Designing a minibinder against a Rhodobacterales metal-binding protein

A phenylalanine on a strand marks this site, between an arginine-rich stretch and a strand edge with backbone available for pairing. The target is a metal-binding protein from Rhodobacterales, possibly a single domain of it.

Target sequence: MQDEPALLSVCTTCRDGREKDTGARGGSRLAKAIHARLDELIAAGATLRGVTCMSQCKRPCIVSLCQDERFTYVFGDLDPERPEHIDALLDLVARYKEAPEGFLGRTDRPEPLRANILGRFPPTRSASLLVTHLDPIAAE

Starting 72-residue minibinder: NMSKAQEELMALHFEMNGEMKGQDPKEKLKTFEKYLPKFMELAKKHKATLVAAAPDPEDPDLPGAVMMRPAS

Folding the sequences together gives this model.
Amino acid sequence: MQDEPALLSVCTTCRDGREKDTGARGGSRLAKAIHARLDELIAAGATLRGVTCMSQCKRPCIVSLCQDERFTYVFGDLDPERPEHIDALLDLVARYKEAPEGFLGRTDRPEPLRANILGRFPPTRSASLLVTHLDPIAAE
Amino acid sequence: NMSKAQEELMALHFEMNGEMKGQDPKEKLKTFEKYLPKFMELAKKHKATLVAAAPDPEDPDLPGAVMMRPAS
């Protein structure tokens, strides 16, 4: 159960409107900013990957955090040039790894990651009381 | 085929989340309940158990979420 890293995924294709000034997509700059602190991310309990955006860049920049049998989180509105956003992601990973099933309520998340949550998805075999399991109707 | 099921699931989430934009927590709950039968039809199509978490009233920015696992 423990010792497996979580996976922090960064949408590298997100555009945040600063491409002209910076020469790079916001998502690529976010991936670079996190990668510059990769040792800290690994120590907090996660690995890093880039993914091609799934066309959800209405609130750039976007990351997700997941691990088998834990909740999955998606966050937007991340700014690659704000170090407090990177600090918050590293802190979130540490909290995620310590929390049962990776469940983090609003106040369990660092302040920069409260209002910008885009989704929290249960693991498919969750024991959480917040989760309802509904079986399909049997086929005729 | 669970990968096709996941694609359809994501599309339905996108539709629901778009409708929830700007809604308060009570409205989000009503929208979630409106979409739940559509998620159940999808689960039936793919012979999967629906794993649902309703919108959390303690977290006004968080929509509800639905996952599926294959029937055992």

The structures, and every verdict on whether binding rises, falls or holds, are computed rather than measured. Each step mutates the incumbent, the best design so far. Residues numbered above 72 belong to the target, and the rest to the binder unless stated otherwise.

Step 1. Problem: Loop residue P60 rests against target R106. What does P60R do?

Solution: Computed binding goes down, and no reliable complex emerges. Placing a positive charge beside R106, or losing proline's stiffness, may be responsible.

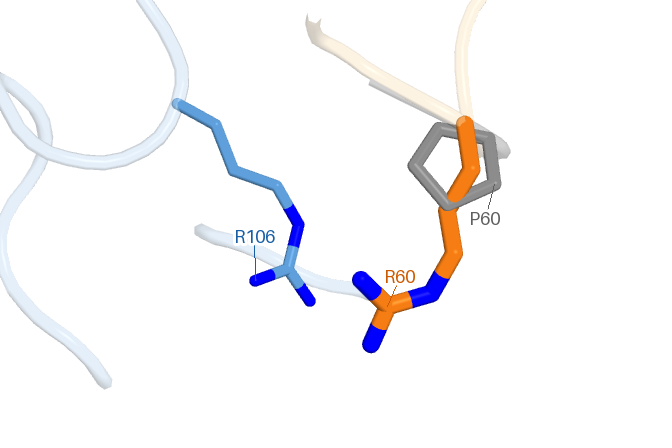
P60R near R106, with the old side chain gray, the new one orange and the target's residue blue. Each close-up shows one of several predicted models, with close polar atoms joined by dashes; the description keeps to bonds found in a majority of the models.

Step 2. Problem: On the first strand, A52 pairs its backbone with T132 and A53 touches P122, while loop residue D56 forms a salt bridge with R120. How does A52K+A53V+D56E fare?

Solution: It is predicted to be severely damaging, leaving the binder's placement uncertain. Added bulk may disturb the strand pairing, but no single mutation can be blamed.

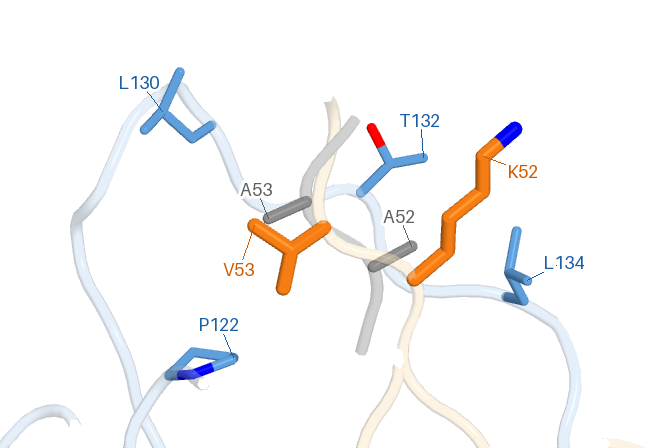
A52K+A53V with target P122, L130, T132 and L134.

Step 3. Problem: Strand residue L50 meets L134 through both backbone hydrogen bonding and packing. What follows from L50F?

Solution: The predicted effect is negative, with no dependable pose. A rigid ring probably fits beside L134 less easily than an aliphatic chain.

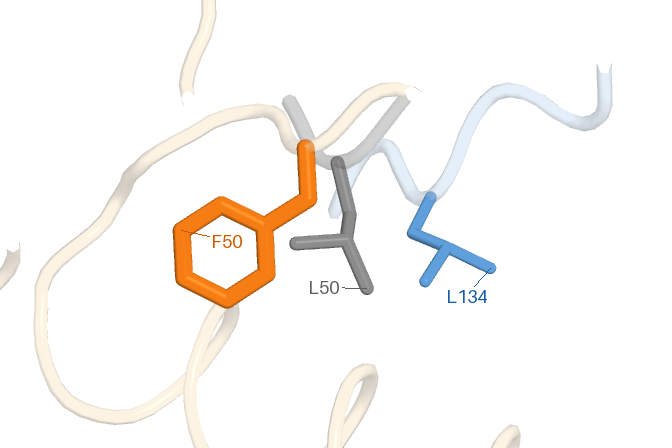
L50F with target L134.

Step 4. Problem: Loop residue L62 lies against I117, G119 and R120. What happens with L62A?

Solution: Computed binding goes up, and this becomes the incumbent. A62 touches only I117. D59 replaces D56 as the salt-bridge partner of R120 and trades its own bridge with R106 for a hydrogen bond to that residue's backbone. Farther away, A43 meets P136. The smaller side chain may let the acidic loop settle among the arginines.

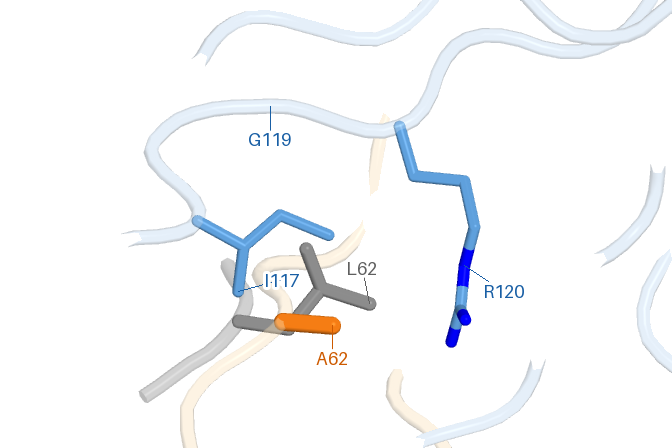
L62A with target I117, G119 and R120.

Step 5. Problem: M40, on the second helix, contacts L134 and P136. What does M40R do?

Solution: It is predicted to be strongly damaging. R40 keeps only L134, and T49 loses touch with D135. This nonpolar patch probably offers little compensation for a partly buried charge.

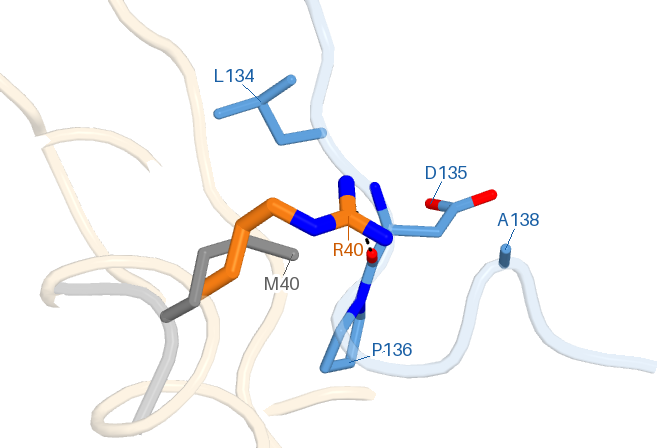
M40R with target L134, D135, P136 and A138.

Step 6. Problem: Helix residue K44 touches P136. In the loop, A54 pairs its backbone with L130, and D61 touches A115 and forms a salt bridge with R106. What about K44V+A54V+D61M?

Solution: Computed binding goes down sharply, and the complex is poorly defined. Removing an acid near R106 could contribute, though the mutations are not separated.

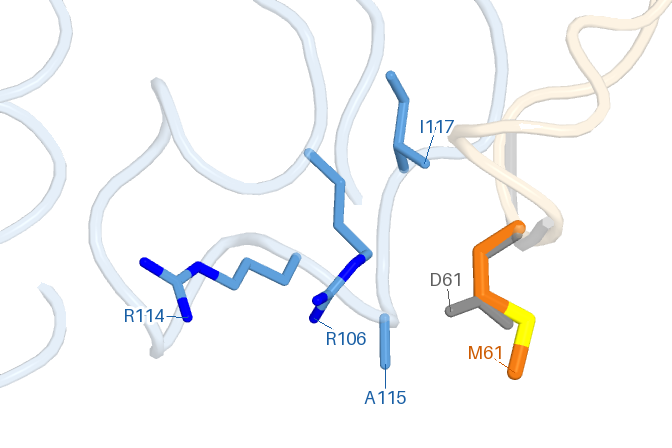
D61M with target R106, R114, A115 and I117.

Step 7. Problem: L50 pairs with L134, loop residue P55 grazes L130, and D59 engages R106, R109 and R120. How does L50A+P55S+D59P fare?

Solution: The predicted effect is strongly negative, without a trustworthy pose. Strand packing and loop salt bridges plausibly suffer together.

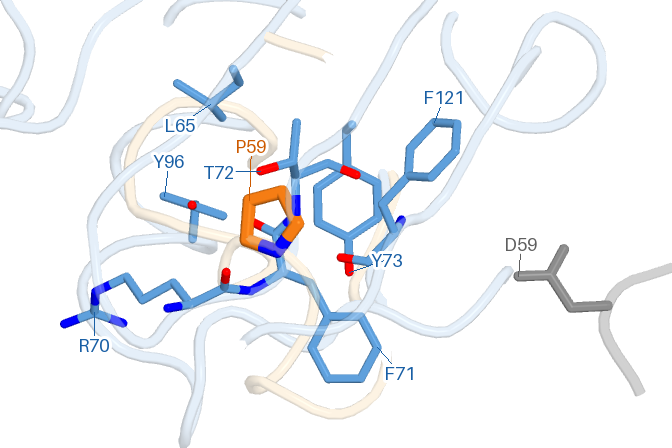
D59P overlaid on the earlier pose, with target residues including R70, F71, Y73 and F121.

Step 8. Problem: Along the first strand, T49 touches D135, while L50 and A52 pair with L134 and T132. What does T49A+L50F+A52H do?

Solution: Computed binding goes down steeply, and docking is uncertain. L50F is already unfavorable alone in step 3, and a second ring may crowd the paired strands further.

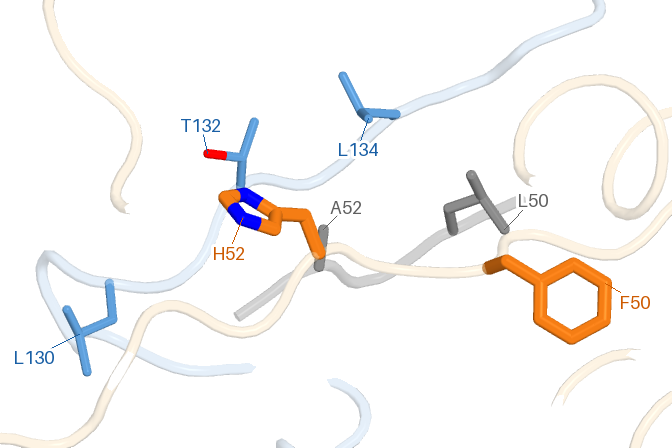
L50F+A52H overlaid on the earlier pose, with target L130, T132 and L134.

Step 9. Problem: H13, on the first helix, leans on F121. What follows from H13F?

Solution: It is predicted to be very damaging, and no credible arrangement is found. Histidine's size or polarity may matter, but its contact with F121 does not explain the loss.

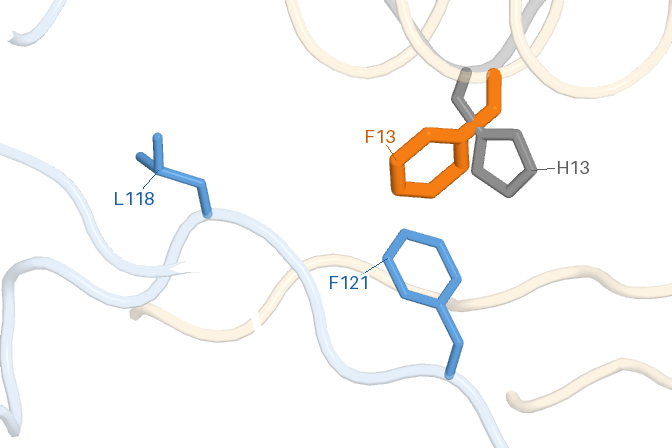
H13F with target L118 and F121.

Step 10. Problem: M40 and L50 both contact L134, M40 also reaches P136, and D59 sits among the target's arginines. What happens with M40L+L50R+D59E?

Solution: Computed binding goes far down, with no settled pose. A charge beside L134 is one suspect and the longer acid another, but neither is tested alone.

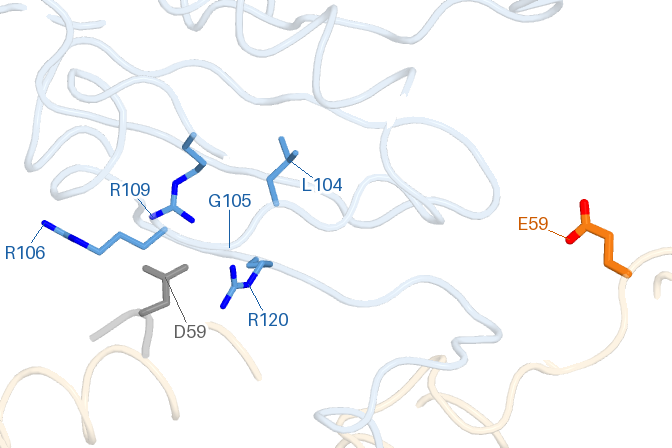
D59E overlaid on the earlier pose, with target R106, R109 and R120.

Step 11. Problem: Strand residue T49 lies against D135. How does T49R fare?

Solution: It is predicted to be tolerated, with essentially no change, so the incumbent keeps T49. R49 forms a salt bridge with D135, and D56 regains one with R120. The cost of shedding water may cancel their attraction.

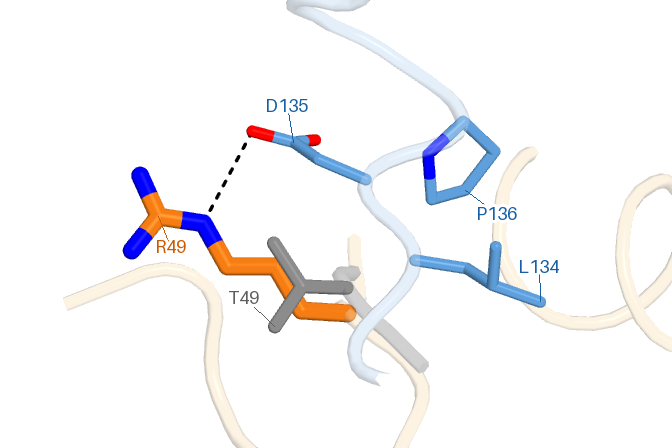
T49R with target L134, D135 and P136.

Step 12. Problem: D59 hydrogen-bonds to the R106 backbone and forms salt bridges with R109 and R120. What does D59N do?

Solution: The predicted effect is strongly negative, and the binder cannot be placed reliably. Asparagine is similar in shape but neutral, which suggests that the charge matters.

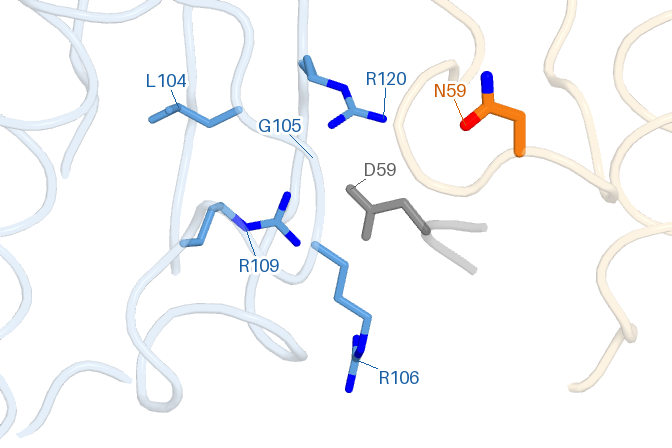
D59N overlaid on the earlier pose, with target R106, R109 and R120.

Step 13. Problem: Strand residue A53 touches P122. What follows from A53M?

Solution: It is predicted to be highly advantageous and joins L62A in the incumbent. M53 reaches target F71, F103 and L130, apparently filling a hydrophobic pocket beyond alanine's reach. T49 shifts from D135 to H133, and D61 loses its salt bridge with R106.

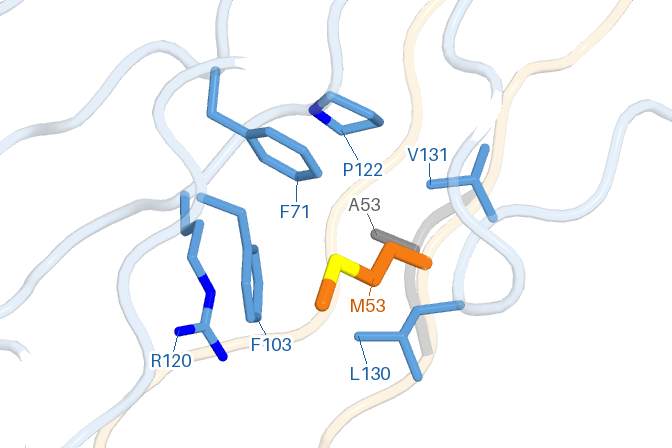
A53M with target F71, F103, P122 and L130.

Step 14. Problem: On the second helix, L36 has no lasting target contact and A43 touches P136, while D59 holds the arginines from the loop. What about L36I+A43Y+D59Q?

Solution: Computed binding goes down heavily, leaving no convincing complex. Losing the charge would fit step 12, although the helix mutations may contribute.

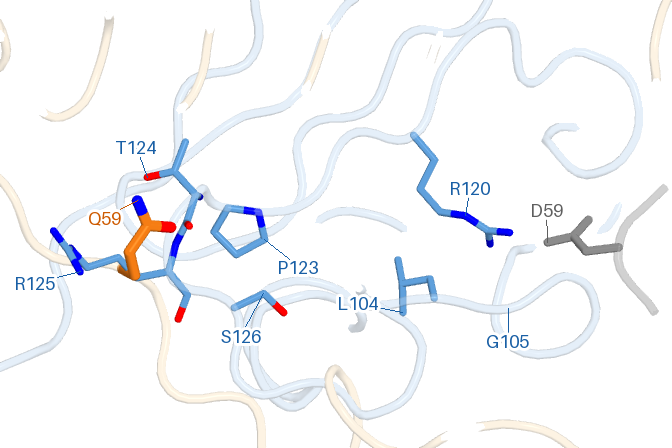
D59Q overlaid on the earlier pose, with target residues including L104, R120 and R125.

Step 15. Problem: First-strand A48 grazes P136. On the second strand, M67 covers F121 and P122, while R69 lies beside R125 and hydrogen-bonds to H133 and the T124 backbone. How does A48Y+M67S+R69E fare?

Solution: It is predicted to be severely damaging. Y48 still only grazes P136. S67 hydrogen-bonds to the P122 backbone but loses F121, and E69 bonds to T124 and bridges to R125 but loses H133. The new polar contacts may not repay the lost packing, though no mutation is isolated.

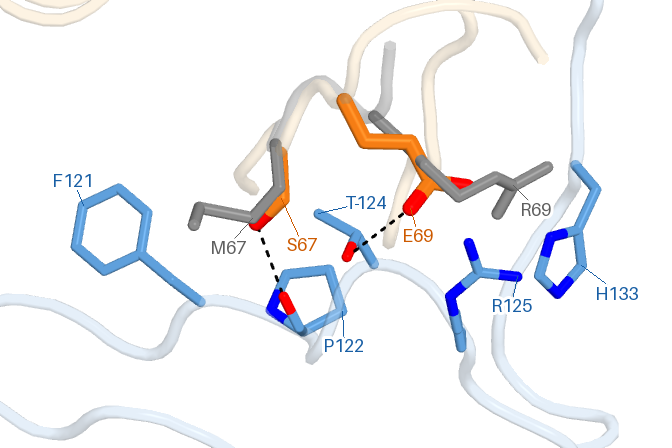
M67S+R69E with target F121, P122, T124, R125 and H133.

Step 16. Problem: V66, on the second strand, makes no persistent target contact. What does V66I do?

Solution: Computed binding goes down. I66 also stays clear of the target, while M53 adds contacts with R120 and V131. These contacts leave the decline unexplained.

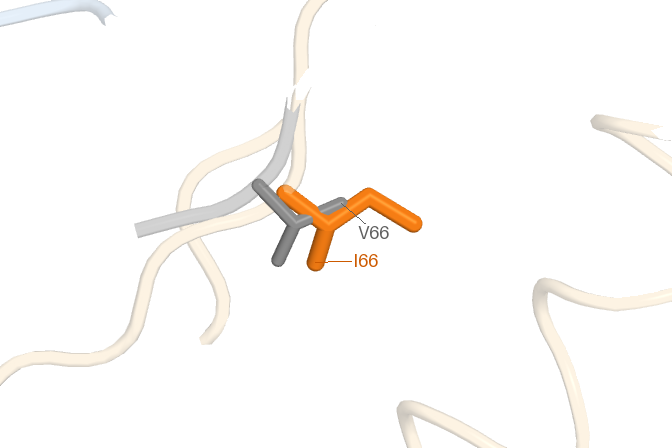
V66I, with no target residue near enough to draw.

Step 17. Problem: First-helix F14 brushes target K58, K44 touches P136, and L50 pairs with L134. What happens with F14L+K44I+L50M?

Solution: The predicted effect is positive, and all three enter the incumbent. L14 has no stable target contact, I44 packs against P136 as M40 withdraws from it, and M50 preserves the pairing and packing with L134. A better nonpolar fit is plausible, but credit belongs to the set.

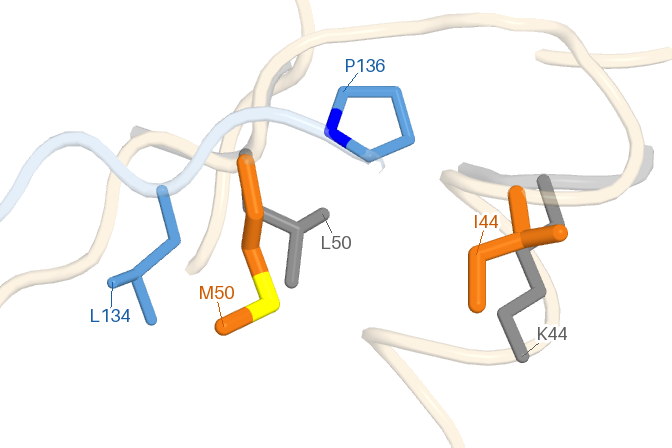
K44I+L50M with target L134 and P136.

Step 18. Problem: Loop residue P63 rests on L118 and G119. What follows from P63D?

Solution: Computed binding goes down sharply. D63 makes no lasting contact, and R69 loses its hydrogen bond to the T124 backbone. New links from A54 to L130, and from M53 and D56 to R120, do not compensate. Proline probably supplies both nonpolar packing and loop shape.

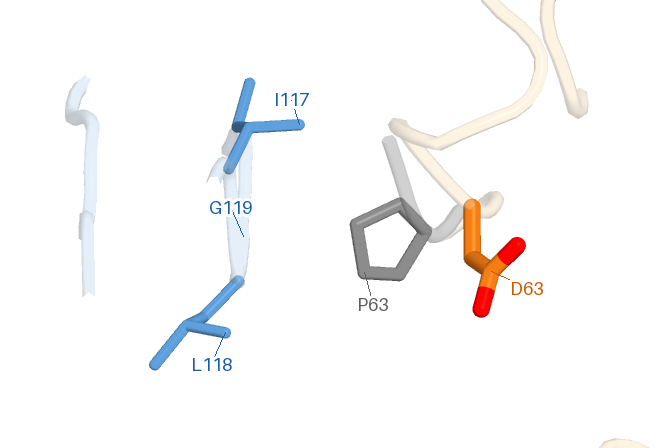
P63D with target I117, L118 and G119.

The best design is the incumbent from step 17, F14L+K44I+L50M+A53M+L62A. It is predicted to bind far better than the start, with a confidently modelled interface.

Final sequence: NMSKAQEELMALHLEMNGEMKGQDPKEKLKTFEKYLPKFMELAIKHKATMVAMAPDPEDPDAPGAVMMRPAS

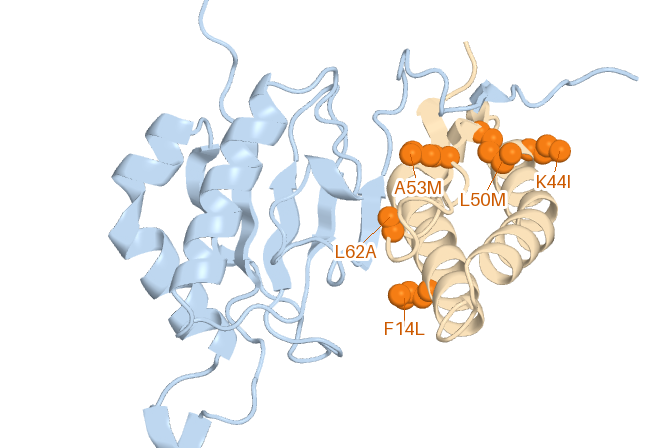
The final complex, with the target pale blue, the binder pale orange and side chains changed from the start as orange spheres.

The predictions favor a binder strand that pairs with target L134 and T132 through positions 50 and 52, with a long hydrophobic side chain at 53 reaching target F71, F103 and L130. Nonpolar M40, I44 and M50 cover L134 and P136. H13, A65 and M67 surround F121, and R69 hydrogen-bonds to T124 and H133. In the loop, they favor aspartate at 59 for R109 and R120, a small residue at 62, and prolines at 60 and 63.

They disfavor neutralizing D59, arginine at 40 or 60, aspartate at 63, phenylalanine at 13 or 50, and isoleucine at 66. An extra salt bridge from position 49 brings no predicted gain.